User: The target is a Bro-N domain-containing protein from Poribacteria bacterium.

Target sequence: MQSFMRMQLLDFLSKLNVTLRSHDGEWYAATAPIYNHLGVDKSHANRRMRKYGNLSVNIKNKRFIRLEYIPWHLANLYGHHTLPDETQQRIADLLNHWGIPVPQLQGVFDKRNT

Starting minibinder sequence: MSIRERLVKKAIELLLEKYGDEVDEDLVKALEELAEAKTEKEREKLKDKIRKLARKEKNTTIAVVAFIIVIEGAAEEEEDMEDYLEYIEEILSE

Modelled complex:
Amino acid sequence: MQSFMRMQLLDFLSKLNVTLRSHDGEWYAATAPIYNHLGVDKSHANRRMRKYGNLSVNIKNKRFIRLEYIPWHLANLYGHHTLPDETQQRIADLLNHWGIPVPQLQGVFDKRNT
Amino acid sequence: MSIRERLVKKAIELLLEKYGDEVDEDLVKALEELAEAKTEKEREKLKDKIRKLARKEKNTTIAVVAFIIVIEGAAEEEEDMEDYLEYIEEILSE
Repeated sequence: MQSFMRMQLLDFLSKLNVTLRSHDGEWYAATAPIYNHLGVDKSHANRRMRKYGNLSVNIKNKRFIRLEYIPWHLANLYGHHTLPDETQQRIADLLNHWGIPVPQLQGVFDKRNT
Repeated sequence: MSIRERLVKKAIELLLEKYGDEVDEDLVKALEELAEAKTEKEREKLKDKIRKLARKEKNTTIAVVAFIIVIEGAAEEEEDMEDYLEYIEEILSE
């Protein structure tokens, strides 16, 4: 993980009081506080995460995600039609702050539904 | 001494051992105050202050270690403390 992105990620995780764990030589973060903060349905997000191989593990009945995959997992969730506009905007803002450019929601997307 | 207090104090020791001449004095003071904080309100105020100071550090390794120390509230067991210190040591060894 690039030094800049790691710094921004850990700044974010520190605001959420997220648990970190070591597992099989890799570092993981608890997913529930992240999903709760963003307004993401954790059942759907965790199911998508499992499709990508060893992105996550269950430790003491809590789901954990590898630190290096968090930005890409959120980018993969972005734009998913089941996410509220507010949640999509939060993800976009976060990814842009981390240096992963994604479109900001401007209300134009909602006009397609009218 | 609580697990949290021991974690923060040991983490500060590790940070200063390697970067003591480089770390901003205000950041060190805030981290030491966090270790001694007695209320959640005091800790939350200090965590906000520490994050602001850490973002100003020119050495991103110092900033990352400071952010991990702020996460200290998740250390509920001795095993959790060991995990956090191990991660800090890995980062400091880079």

Advisor: All structures here are predictions, and the binding outcomes are computed from them rather than measured.

User: What does F67I, in the binder's helix 4, do?

Advisor: Predicted affinity is much lower, so the starting design remains the incumbent. The binder's F67 lies against M7, L10 and D11 on a target helix. Isoleucine keeps the first two but loses D11, while the binder's T60 loses its hydrogen bond to target S3 and V64 leaves target L10. A smaller, branched side chain probably cannot cover this surface as the ring does.

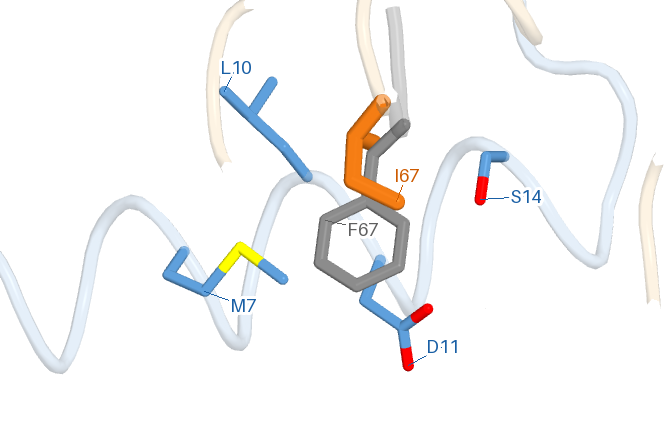
F67I beside target M7, L10, D11 and S14, with the old side chain gray, the new one orange and target residues blue. These views use one predicted model apiece and draw its polar contacts as dashes; the text counts only contacts that most of the models share.

User: And I71A, one turn along that helix?

Advisor: The modelled interaction gets far weaker. The binder's I71 nestles among target L13, S14 and L20, whereas alanine only grazes S14, N17 and V18. Shrinking the side chain likely leaves a gap beside the two leucines.

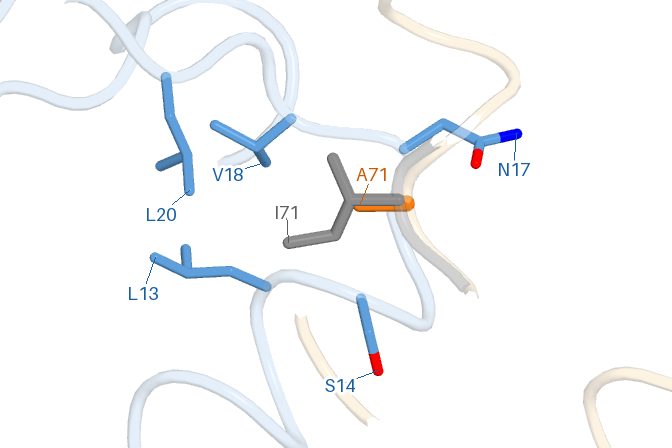
I71A with target L13, S14, N17, V18 and L20.

User: How does the binder fare with F67Q?

Advisor: It suffers a large drop in predicted affinity. No reliable docking emerges, so glutamine's contacts are unknown. A flexible, polar amide is presumably a poor substitute for a ring resting on the target's greasy M7 and L10.

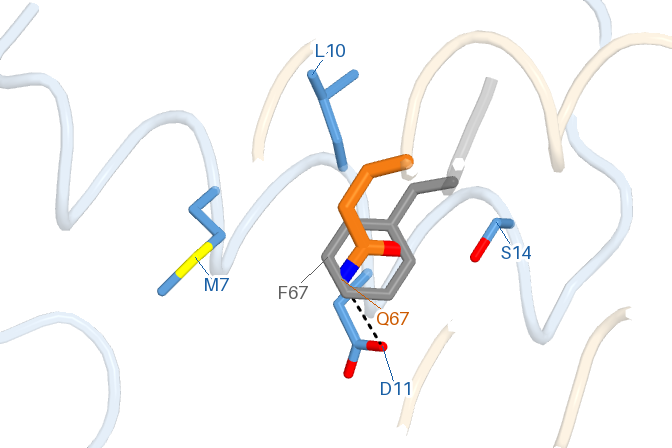
F67Q with target M7, L10, D11 and S14.

User: What about Y87F, in the binder's helix 5?

Advisor: Predicted affinity is lower. Phenylalanine touches the same target residues as tyrosine, L20, W27 and L67, and the binder's R51 even gains a hydrogen bond to the backbone of target S14. The missing hydroxyl seems to matter, but the contacts do not show why.

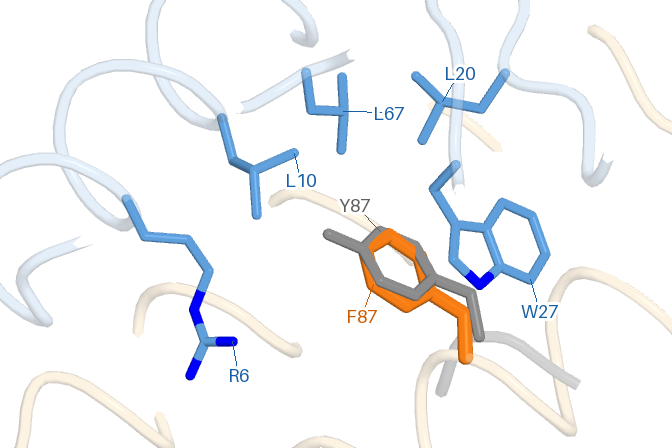
Y87F with target R6, L10, L20, W27 and L67.

User: What happens with I71K in the binder?

Advisor: The modelled interaction weakens greatly. The binder can no longer be placed with confidence. Lysine would bring a charge to where isoleucine meets target L13 and L20, and burying a charge is costly. Together with the alanine result, this suggests a need for nonpolar bulk.

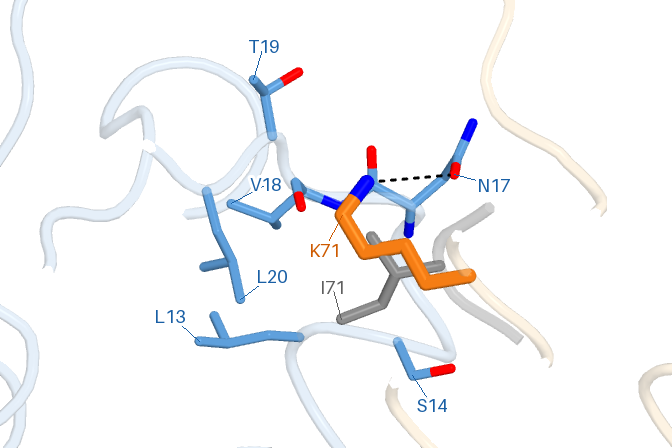
I71K with target L13, S14, N17, V18, T19 and L20.

User: The next step is E94Q, at the binder's C-terminus.

Advisor: That lowers predicted affinity. The binder's E94 forms a salt bridge with target R6, while glutamine, similar in size but neutral, finds no lasting partner. The charge appears to be part of what holds this end against the target.

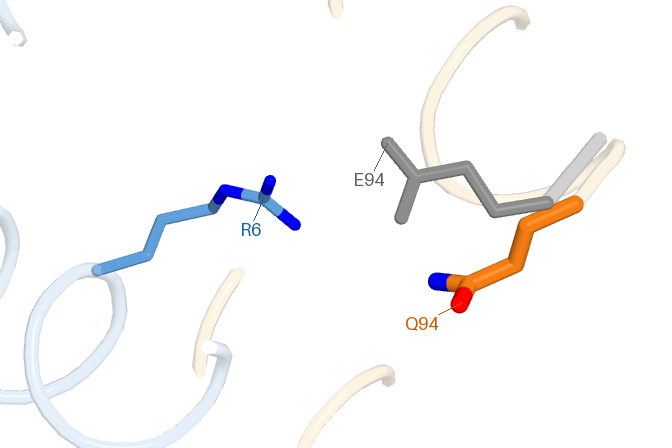
E94Q with target R6.

User: What comes of R51Y, in the binder's helix 3?

Advisor: A much weaker modelled interaction. The binder's arginine rests against target K15, but with tyrosine the arrangement of the complex is uncertain. A rigid ring may not fit where a long, flexible chain does, though that single contact hardly explains so large a loss.

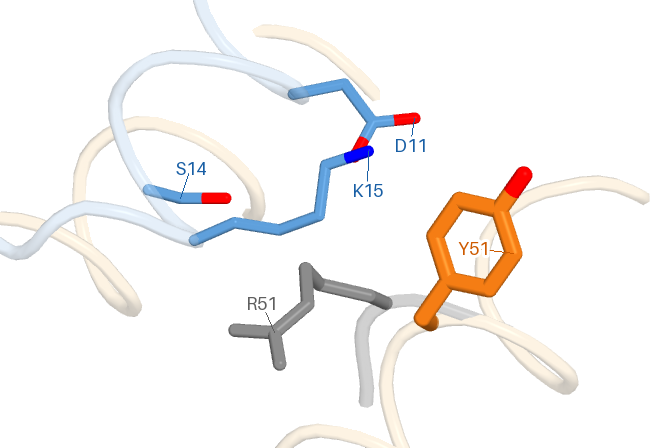
R51Y, laid onto the earlier design's pose, with target D11, S14 and K15.

User: Suppose the binder takes F67H.

Advisor: Predicted affinity falls steeply, and the prediction settles on no dependable binding mode. Histidine keeps a flat ring, but one smaller and more polar than phenylalanine's. Target M7 and L10 seem to favor a surface that is both broad and hydrophobic, which none of the three substitutes so far provides.

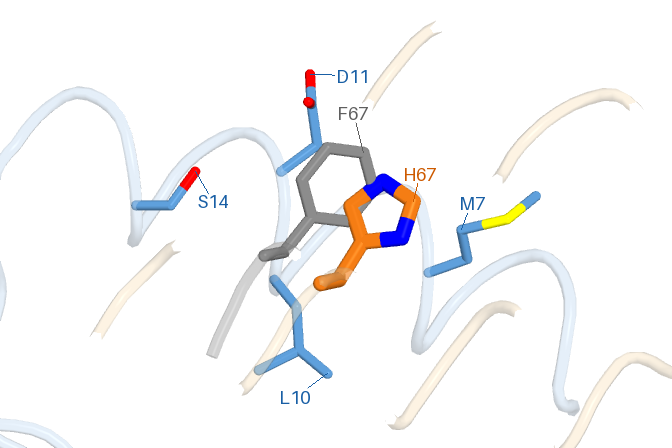
F67H with target M7, L10, D11 and S14.

User: How about V70A, also in the binder's helix 4?

Advisor: The modelled interaction is far weaker. The binder's valine sits against target S14, and with alanine there is no trustworthy placement to inspect. The two lost methyl groups may help seat helix 4, although the modest original contact gives little warning of such an effect.

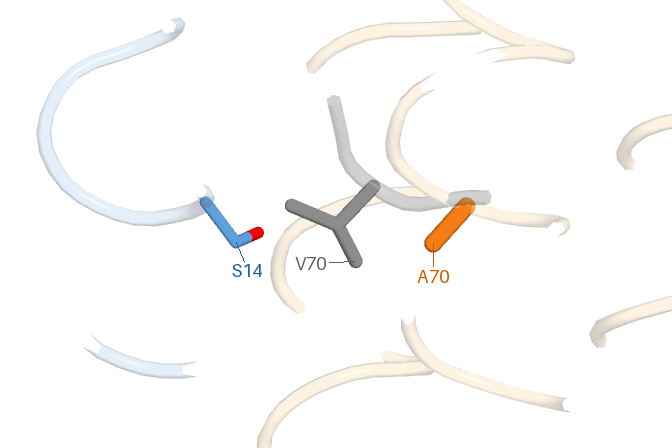
V70A with target S14.

User: What does E94Y do to the binder?

Advisor: Predicted affinity goes down. Tyrosine only brushes target R6, where glutamate makes a salt bridge. The binder's V64 picks up a contact with R6, but the loose nearby ring apparently cannot replace the charge pair.

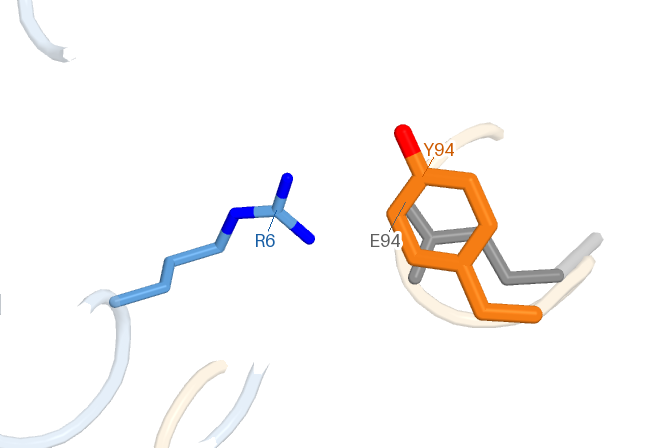
E94Y with target R6.

User: This step combines V64H, V70L, D83W and E90I in the binder. What follows?

Advisor: The modelled interaction becomes much weaker. H64 meets target R6 instead of valine's M7 and L10, and L70 scarcely reaches target S14. W83 adds target R21 to its contact with W27, but I90 loses glutamate's hydrogen bond to W27. Elsewhere, the binder's R51 gains a salt bridge to target D11, while T60 lets go of target S3 and M7. Poorer seating of helix 4 is plausible, but no single replacement can be blamed.

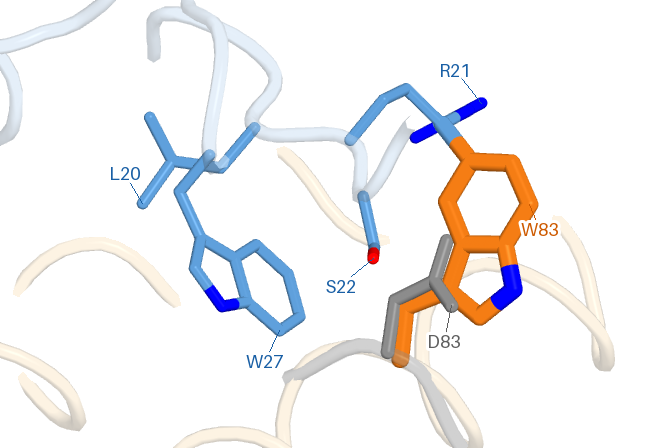
D83W with target L20, R21, S22 and W27.

User: And R55K, F67H, A74V and D80M together?

Advisor: Predicted affinity is far lower, with no credible docked structure. In the incumbent, R55 and D80 form salt bridges with target D11 and R21, and A74 touches target T19. Methionine cannot keep the bridge to R21. However, F67H causes a large loss by itself, so this step says little about the other three.

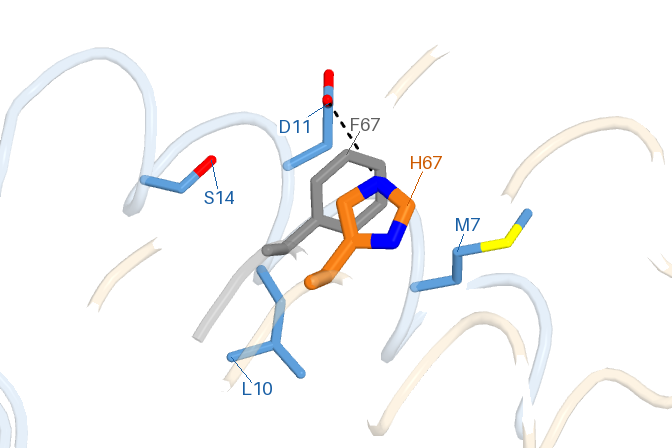
F67H with target M7, L10, D11 and S14.

User: What about R51Q, A74M, E79A and Y84R in the binder?

Advisor: They weaken the modelled interaction sharply, and the binder's position is left unresolved. The incumbent's Y84 lies on target L20 and hydrogen bonds to its backbone, and E79 pairs with target K60. Arginine would put a charge by that leucine and alanine removes the acid, while the contacts with target K15 and T19 may also suffer. These effects cannot be separated.

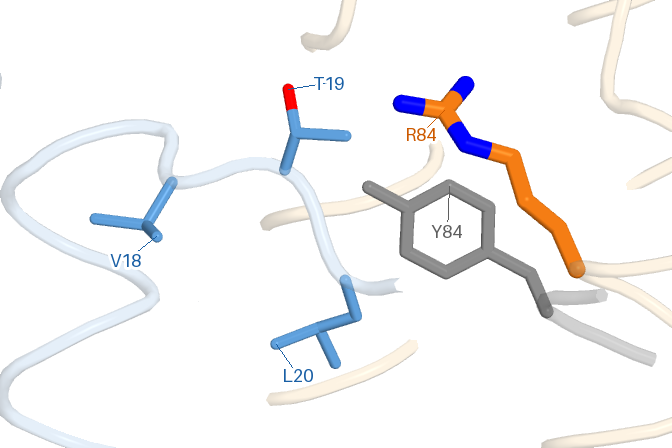
Y84R, laid onto the earlier design's pose, with target V18, T19 and L20.

User: How does E94D compare with the incumbent?

Advisor: Its predicted affinity is lower. The binder's aspartate still forms the salt bridge with target R6, so the contacts leave the loss unexplained. Given the glutamine and tyrosine results, the position may need both glutamate's charge and its extra reach.

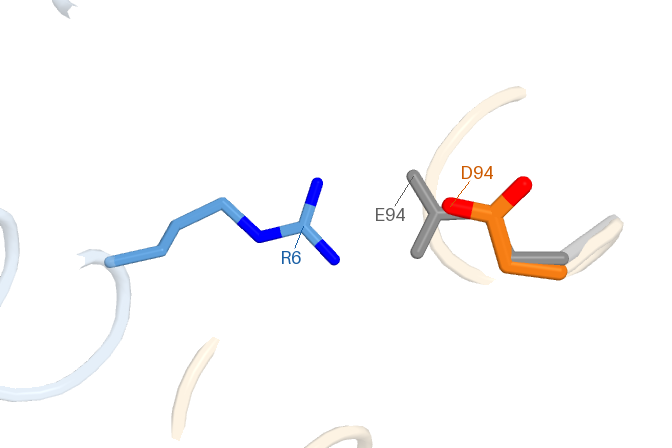
E94D with target R6.

User: Now the binder takes V70A, E86F, Y87M and E90D.

Advisor: The modelled interaction gets much weaker, and no convincing complex forms in the prediction. The incumbent's E86, Y87 and E90 all touch target W27, so much of that patch changes at once. Yet V70A alone is enough for a large loss, leaving the cost of the helix 5 replacements unknown.

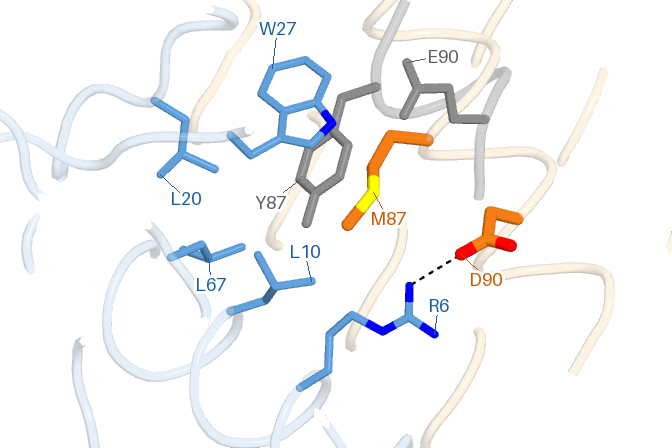
Y87M and E90D with target R6, L10, L20, W27 and L67.

User: What does D83Q, in the binder's helix 5, do?

Advisor: Predicted affinity is higher, and this design becomes the incumbent. The binder's aspartate simply rests against target W27. Glutamine keeps that contact and adds a hydrogen bond to the backbone of S22, in a target strand. Its extra length and its amide, which can donate as well as accept hydrogen bonds, probably make this possible.

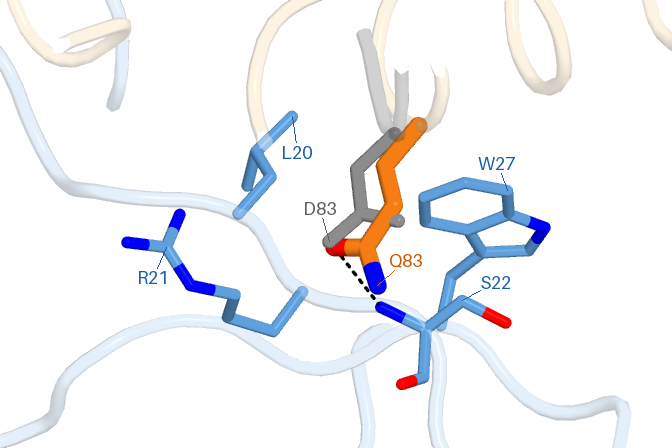
D83Q with target L20, R21, S22 and W27.

User: With D83Q in place, what do F67Y, E77G, D80E and Y87M do?

Advisor: They bring predicted affinity far below the incumbent's and are not kept. The binder's Y67 hydrogen bonds to target D11 and retains L10, but loses M7. G77 gives up a salt bridge to target K60, and E80 holds neither of aspartate's bridges to R21 and K60. M87 loses target L67, and the binder's R55 ends up near the like charge of target K15. The lost pairings and packing probably outweigh the new hydrogen bond, though each replacement's share is unclear.

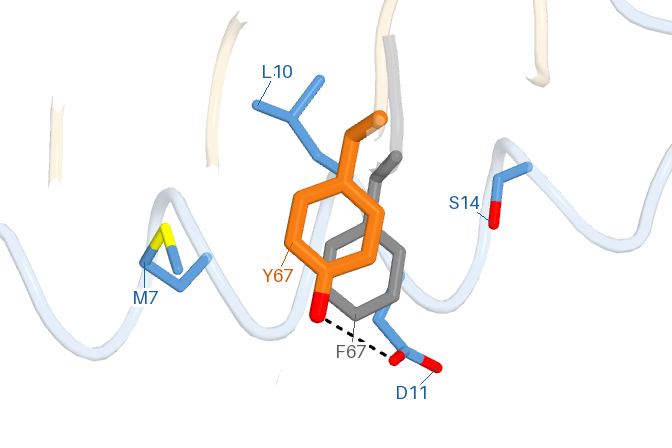
F67Y with target M7, L10, D11 and S14.

User: And T60Y, V64S, I71L and E76K, on the same incumbent?

Advisor: The modelled interaction gets stronger, and all four are carried forward. The binder's Y60 trades threonine's hydrogen bond to target S3 for packing across S3, F4 and M7. S64 only skims target R6, M7 and L10, which valine touches more fully. L71 keeps target S14 and L20 and exchanges L13 for N17, while position 76 has no stable target contact before or after. The binder's Q83 also settles against target S22, and I91 against R6. Tyrosine's wider coverage may help, and leucine preserves nonpolar bulk at 71, but none of the four is tested alone.

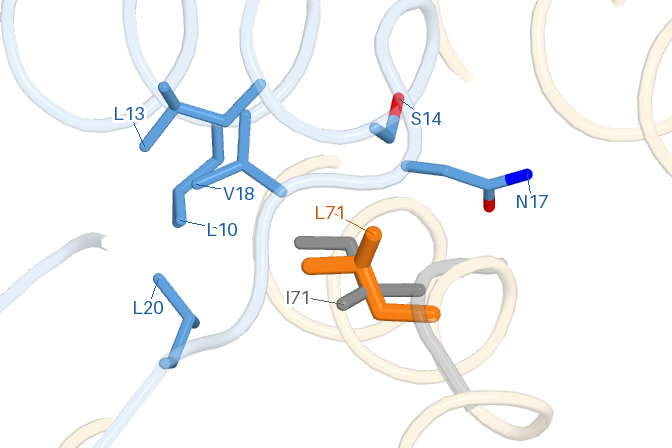
I71L with target L10, L13, S14, N17, V18 and L20.

User: Which design is best overall?

Advisor: The one carrying T60Y, V64S, I71L, E76K and D83Q. Its predicted affinity is much higher than the starting design's, and its interface is modelled with confidence.

Final sequence: MSIRERLVKKAIELLLEKYGDEVDEDLVKALEELAEAKTEKEREKLKDKIRKLARKEKNYTIASVAFIIVLEGAAKEEEDMEQYLEYIEEILSE

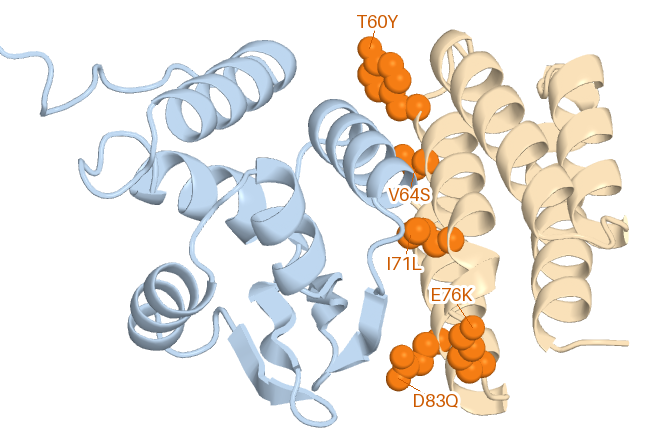
The whole final complex, with the target pale blue, the binder pale orange and side chains that differ from the start as orange spheres.

User: What does this target want from a binder?

Advisor: The predictions favor hydrophobic coverage of the target helix running from S3 to K15. On the binder's helix 4, that means phenylalanine at 67 over target M7 and L10, valine at 70 against S14, and isoleucine or leucine at 71 reaching L20. Tyrosine at 60, spanning target S3, F4 and M7, belongs to the best design, though its own contribution is unproven.

On the binder's helix 5, they favor tyrosine at 87 against target L20, W27 and L67, and glutamine at 83 for the backbone of S22. The best design also keeps hydrogen bonds from its Y84 to the backbone of target L20 and from its E90 to W27. Around this core, glutamate at binder position 94 is preferred for target R6 and arginine at 51 beside K15, while the binder's R55 and D80 retain salt bridges to target D11 and R21.

The predictions argue against smaller or more polar side chains at binder position 67, alanine at 70 or 71, a charge at 71 and tyrosine at 51. Even the conservative Y87F and E94D lower predicted affinity, so keeping the same contacts does not guarantee an equally good fit.